The target is a helix-turn-helix domain-containing protein from Streptomycetaceae, possibly a single domain of it. Its site comprises a short loop and the neighbouring helices, and the binder is an antibody Fv.

Target sequence: MAADAVRLIPRTLTLVLNDQGLSLRATAAGSGVNRQAIADLLAGRSWPDVATVARLAHFTGTNLWPDAIKIDRKRTH

Starting design: VH: QVQLQQSGDDLVKPGASVKLSCKASGYDVIYSQMDWIKQRPGQGLEWIGRINFRTGKTYYNEIFKGKATLTVDISSSTAYIQLSSLSSEDSAVYFCARNKVLEGALDYWGQGTSVTVSS VL: DIQMTQSPASLSASVGETVTITCRTSGDIRGDIAWYQQKQGKSPQLLVYNADTLADGVPSRFSGSGSVTQYTLKISSLQPEDFGNYYCQHGNSSLTTFGGGTKVEIK

The predicted pose of the binder on its target:
Amino acid sequence: MAADAVRLIPRTLTLVLNDQGLSLRATAAGSGVNRQAIADLLAGRSWPDVATVARLAHFTGTNLWPDAIKIDRKRTH
Amino acid sequence: QVQLQQSGDDLVKPGASVKLSCKASGYDVIYSQMDWIKQRPGQGLEWIGRINFRTGKTYYNEIFKGKATLTVDISSSTAYIQLSSLSSEDSAVYFCARNKVLEGALDYWGQGTSVTVSS
Amino acid sequence: DIQMTQSPASLSASVGETVTITCRTSGDIRGDIAWYQQKQGKSPQLLVYNADTLADGVPSRFSGSGSVTQYTLKISSLQPEDFGNYYCQHGNSSLTTFGGGTKVEIK
């Protein structure tokens, strides 16, 4: 579950930033997330925390969680 | 190895249309966008527009709306520009360039296609 | 829209000299600028992005700097292969703008 989210979130975020035309600089400025933290997340060099993912999701207006993880999170309520 | 291979040069008549291609290889095209740039002889670089390979969404320089139409074919990893109602002002070299959005830069360029509009 | 004013329009320098090309912007672009080299009859090539990050394979004699509205490309120890045109570039999600270019001639 957590390992799948760490692999899939960077791919989803990369596609979202590409689709929206957002550079690392613009994303950091708009989301309040440190630019290096975004770069490390996208490259798979770090594990994202929930707060970081939430800020990026809020800024981009997208759901960054994979569908499988959304299903699993619902079950864990 | 990233490569952008553009179609061969064209000699066309005024009023005609031409469609130029840019075939990408060596990377997954859905993670980037493709920009098109015009350069008239002895002049600087003029941005035409960009297209998202994954979604087909386009953005145009206002000057080129109605002149240029950008399309993509994901299955062949090829981007296209169609230029309509050609006139002598359209004689130029046309480049495609990969827009690496995260870096904010055009990191690989095609070799260019020369379009000559003869009167 | 951001306007890009590049200077000088041309310069001549000898091999071994250091040259500086400047791009001034009409608004704060927060370092979101790239530099390209175009040799006669060739495609442009990326030199620098993010104001100061050297692209892969670019010699270390090239460097970028600047902030806010003024950015520079520096070529230290100019080589014969460095002659050509240089362009700065800024863009956002819907627009890309190039500077007017600088022709560098080697004596």

Nothing here is measured: structures and effects on binding are all model predictions. Numbering is sequential along each chain, not by an antibody scheme. Binder residues carry the label VH or VL, and unlabelled residues are the target's.

One target helix presents Arg11, Thr14, Leu15, Leu17, Asn18 and Asp19. The loop contributes Gly21, Leu22 and Ser23, and further helical positions supply Leu24, Arg25, Arg35 and Leu42. Each variant is compared with the baseline, the best design so far.

The first variant, VL D32R/N50L, replaces an aspartate that grazes Ser23 and Arg25 and an asparagine whose backbone hydrogen-bonds to Arg25. Predicted binding with this pair worsens sharply. No reliable pose emerges, though placing an arginine near Arg25 plausibly causes charge repulsion. The starting design remains the baseline.

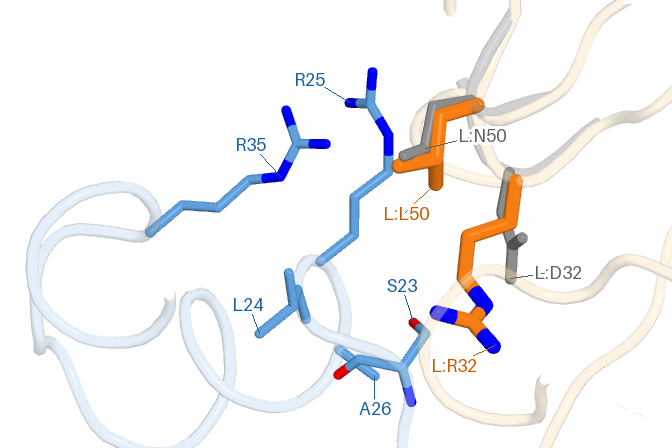
VL D32R/N50L is laid onto the earlier pose near Ser23, Arg25 and Arg35, with old side chains gray, new ones orange and target residues blue. Dashes in these pictures mark polar contacts in a single prediction; the text goes by what most predictions agree on, which may be fewer bonds.

VH I30Y alters a CDR-H1 residue that rests against Leu15 and hydrogen-bonds to Asn18 through its backbone. Engineered into the baseline, the mutation is predicted to loosen binding. The tyrosine only skims Leu15, the Asn18 bond disappears, and VH Tyr31 leaves Thr14. The ring probably fits less snugly than isoleucine, and it is discarded.

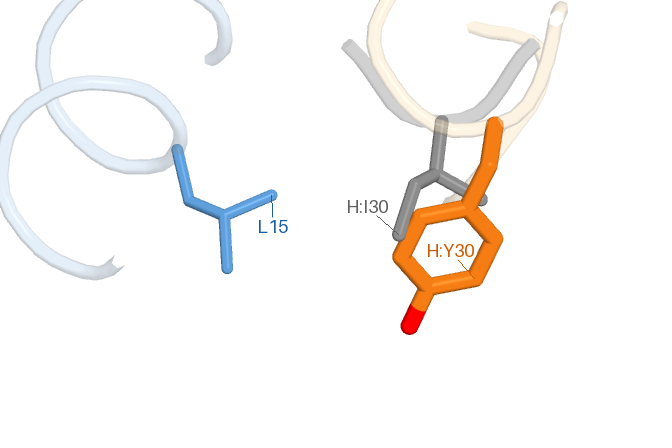
VH I30Y is shown beside Leu15.

VH F53P replaces a CDR-H2 phenylalanine with no lasting target contact. Once it is made, the binder is expected to grip more tightly than the baseline does. Proline also stays clear of the target, but the backbone of VH Ser32 gains a hydrogen bond to Asn18, suggesting an indirect effect on loop shape. This variant becomes the baseline.

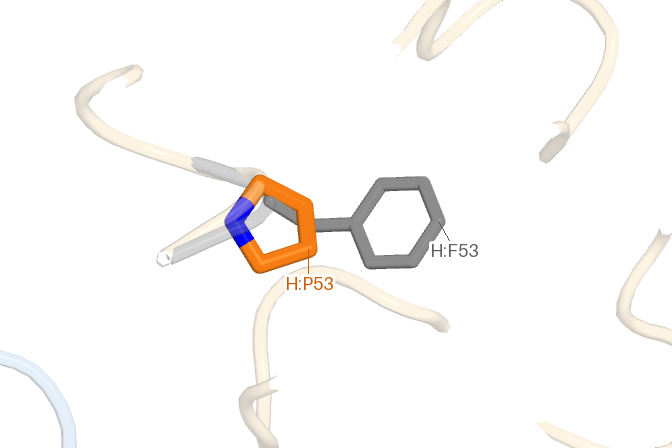
VH F53P is shown with no target residue near enough to draw.

VH S32P changes that serine bonded to Asn18, while VL G31Q extends a glycine at the fringe of Arg25. The pair's predicted annotation is strongly affinity-reducing. The glutamine packs and hydrogen-bonds with Arg25, but the proline loses Asn18, VH Ile30 releases Leu15 and Asn18, and VH Tyr31 stops packing against Arg11. Proline's constrained backbone may distort CDR-H1, outweighing any gain in VL. Neither mutation is kept.

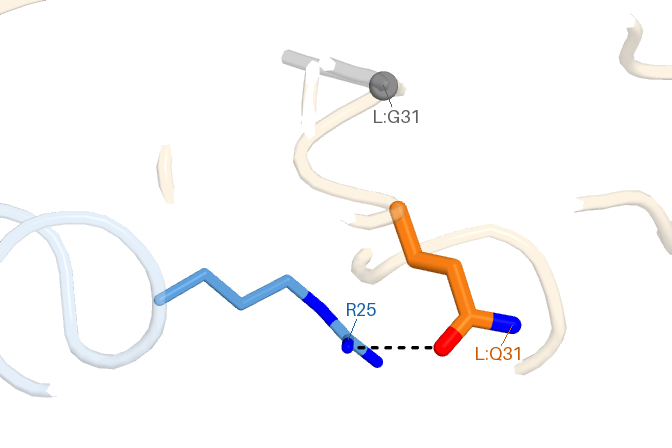
VL G31Q is shown beside Arg25.

VH L102H alters the CDR-H3 leucine that nestles among Leu17, Leu24 and Leu42 and shares a main-chain hydrogen bond with Leu24. By the model's reckoning, this variant is a weaker binder than the baseline. Histidine retains those contacts, although VH Val101 loses Leu22 and VH Tyr31 loses a hydrogen bond to Arg11. A polar ring probably suits this hydrophobic patch less well, and leucine stays.

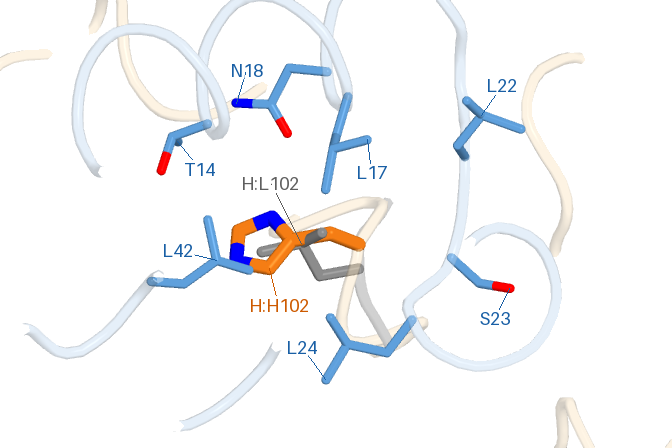
VH L102H is shown among Leu17, Leu24 and Leu42.

VH V101T/L102E changes the same leucine and the adjacent valine, which lies against Asn18, Gly21 and Leu22. Modelled binding with these mutations worsens. Threonine keeps the packing and adds a hydrogen bond to Asn18, but glutamate loses Leu17, and the CDR-H1 hydrogen bonds rearrange. Burying a carboxylate among leucines is the likeliest cost. The baseline stands.

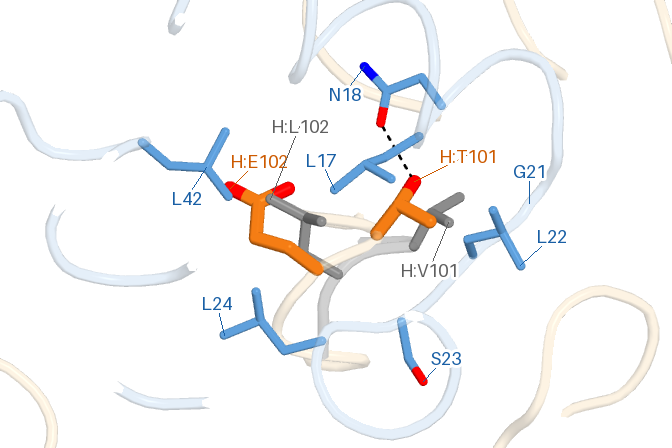
VH V101T/L102E is shown with Leu17, Asn18, Leu22, Leu24 and Leu42.

VH N52D/V101L/L102V with VL R30K alters both of those CDR-H3 packing residues, an asparagine hydrogen-bonded to Asp19, and an arginine that brushes Arg25. Engineered into the baseline, the set is predicted to loosen binding greatly, and it is dropped. Without a trustworthy pose, contacts cannot explain the loss. Repulsion between the new aspartate and Asp19 is one possibility, and poorer shape fit in CDR-H3 is another.

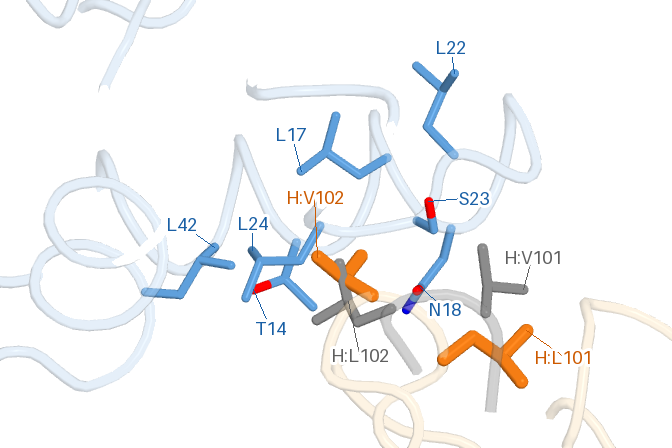
VH V101L/L102V is shown with Leu17, Asn18, Leu24 and Leu42.

VH S32T/G104L/A105K also comes with VL R30K. Beforehand, the serine's backbone bonds to Asn18, the glycine and arginine lightly touch Ser23 and Arg25 respectively, and the alanine has no stable contact. Once these mutations are made, the binder is expected to grip more tightly. VH Thr32 keeps the Asn18 bond, VH Leu104 packs against Ser23, and VL Lys30 lies against Arg25. VH Lys105 finds no steady partner, and VL Asn50 loses its Arg25 bond. Added packing may explain the gain, though no mutation is isolated. All four enter the baseline.

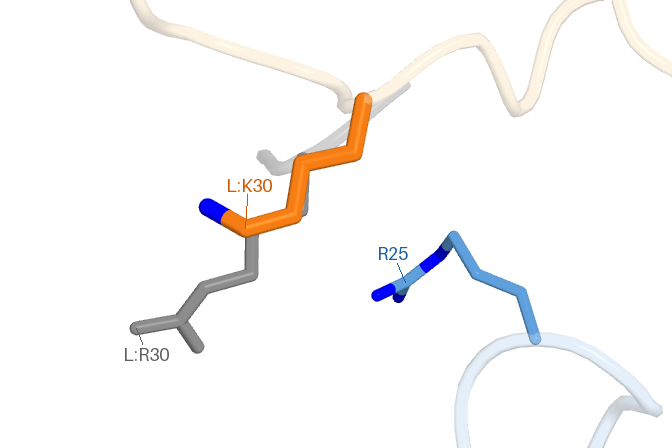
VL R30K is shown beside Arg25.

VH E103D shortens a CDR-H3 glutamate that only grazes Leu24. Its computed annotation is roughly affinity-neutral. Aspartate makes the same marginal contact, so the acid's length seems to matter little. The baseline keeps glutamate.

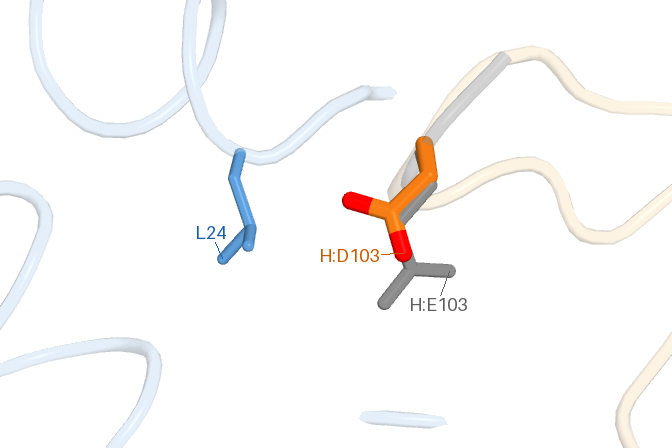
VH E103D is shown near Leu24.

VH T32I/L104N replaces the threonine bonded to Asn18 and the leucine resting on Ser23. By the model's reckoning, this variant is a far weaker binder. Both contacts dwindle, while VH Val101 loses its packing against Asn18 and VL Lys30 its packing against Arg25. Isoleucine may be too bulky and asparagine too polar for these positions, but their effects cannot be separated. Both are rejected.

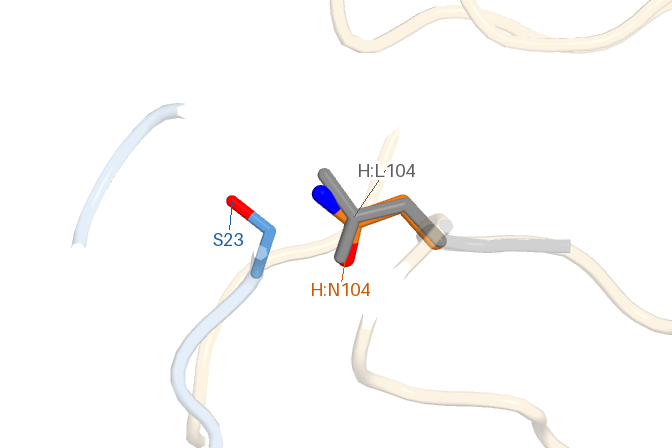
VH L104N is shown beside Ser23.

VH Y31F/N99F changes a tyrosine lying across Arg11, Thr14 and Leu15, and a CDR-H3 asparagine without steady target contact. Predicted binding with the pair improves. VH Phe31 covers the same residues, so the hydroxyl appears dispensable, and VH Phe99 remains off the target. The contacts do not explain the gain, which might reflect easier desolvation or better packing within the binder. The pair joins the baseline.

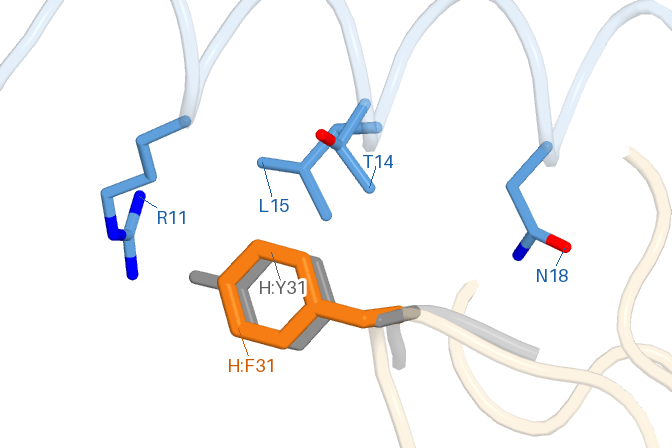
VH Y31F is shown with Arg11, Thr14, Leu15 and Asn18.

VH Q33T/N52S/R54I changes residues that respectively hydrogen-bond to the Asn18 backbone, hydrogen-bond to Asp19 and form a salt bridge with Asp19. The accompanying VL S93E alters a serine against Gly21. Engineered into the baseline, these mutations loosen modelled binding severely. The glutamate still meets Gly21, but those polar bonds vanish, as does the bond from VH Thr32 to Asn18. Dismantling this network probably drives the loss, and the baseline stands.

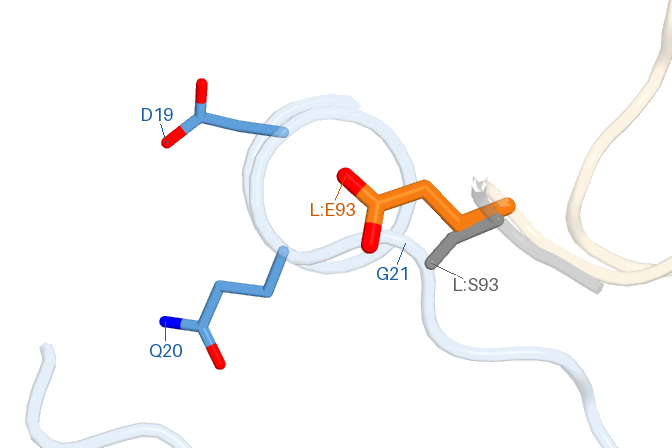
VL S93E is shown with Asp19, Gln20 and Gly21.

VH T55R replaces a CDR-H2 threonine that scarcely reaches Asp19. Once it is made, the binder is expected to grip about as tightly as before. Arginine packs against Asp19 and forms a salt bridge, while VL Asp32 loses packing against Arg25. Because VH Arg54 already pairs with Asp19, another positive charge may add little. Threonine stays.

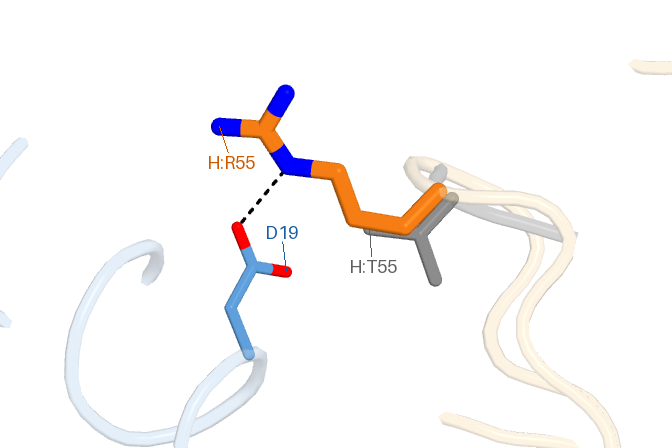
VH T55R is shown beside Asp19.

VH E103K/L104A reverses the charge of a glutamate now lacking steady contact and trims the leucine on Ser23. The predicted annotation is affinity-reducing. Lysine merely brushes Leu24, and alanine falls short of Ser23. Lost packing is a plausible cause, although the charge reversal may contribute. Neither mutation is retained.

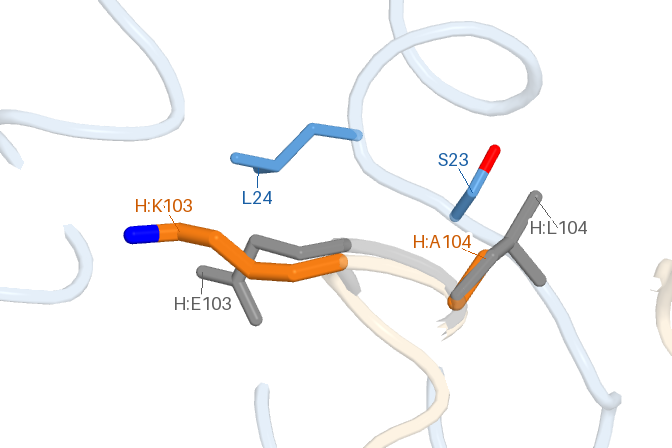
VH E103K/L104A is shown with Ser23 and Leu24.

VH R54K/T55P with VL D32Q/S93Q alters the salt-bridge partners of Asp19 and Arg25, along with the threonine near Asp19 and the serine on Gly21. By the model's reckoning, this variant binds more weakly than the baseline. The glutamines preserve packing, but both salt bridges disappear, and VH Asn52 switches from Asp19 to Asn18. Lost charge pairing probably outweighs the new hydrogen bonds, and the variant is set aside.

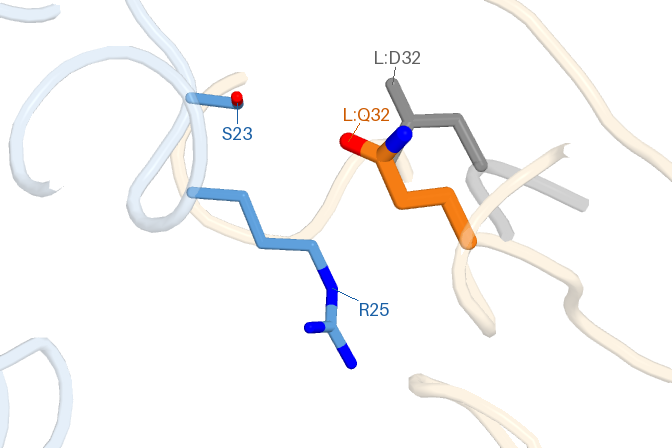
VL D32Q is shown with Ser23 and Arg25.

The best design carries VH Y31F/S32T/F53P/N99F/G104L/A105K and VL R30K. It is predicted to bind far better than the starting design, with a confidently modelled interface.

Final design: VH: QVQLQQSGDDLVKPGASVKLSCKASGYDVIFTQMDWIKQRPGQGLEWIGRINPRTGKTYYNEIFKGKATLTVDISSSTAYIQLSSLSSEDSAVYFCARFKVLELKLDYWGQGTSVTVSS VL: DIQMTQSPASLSASVGETVTITCRTSGDIKGDIAWYQQKQGKSPQLLVYNADTLADGVPSRFSGSGSVTQYTLKISSLQPEDFGNYYCQHGNSSLTTFGGGTKVEIK

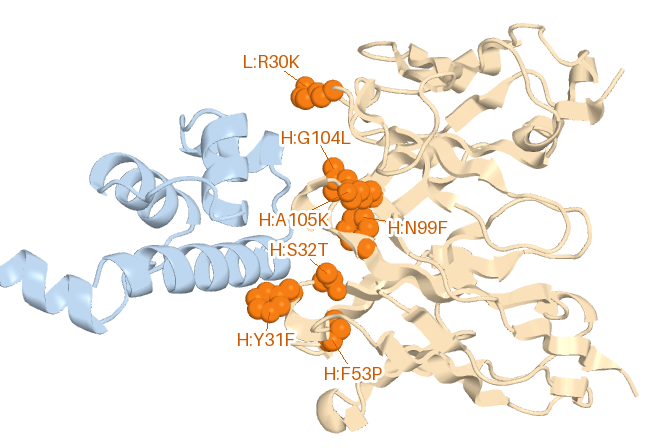
The final complex shows the target in pale blue, the binder in pale orange, and side chains that differ from the start as orange spheres.

Against this target, the predictions favor hydrophobic packing combined with specific polar bonds. They prefer leucine at VH 102 for the patch of Leu17, Leu24 and Leu42, flanked by VH Val101 and VH Leu104 along the target's loop. On the helix, they favor VH Ile30 against Leu15 and an aromatic ring at VH 31. Asn18 is best served by VH Gln33 and the backbone of a small residue, serine or threonine, at VH 32. Asp19 pairs with VH Asn52 and VH Arg54, and Arg25 with VL Asp32, with VL Lys30 packing alongside. Proline at VH 53 helps without direct contact.

The predictions disfavor polar or charged residues at VH 102 and tyrosine at VH 30. On the less certain evidence of combined mutations, they also argue against proline or isoleucine at VH 32, small or polar replacements for VH Leu104, and removing the charged partners of Asp19 and Arg25.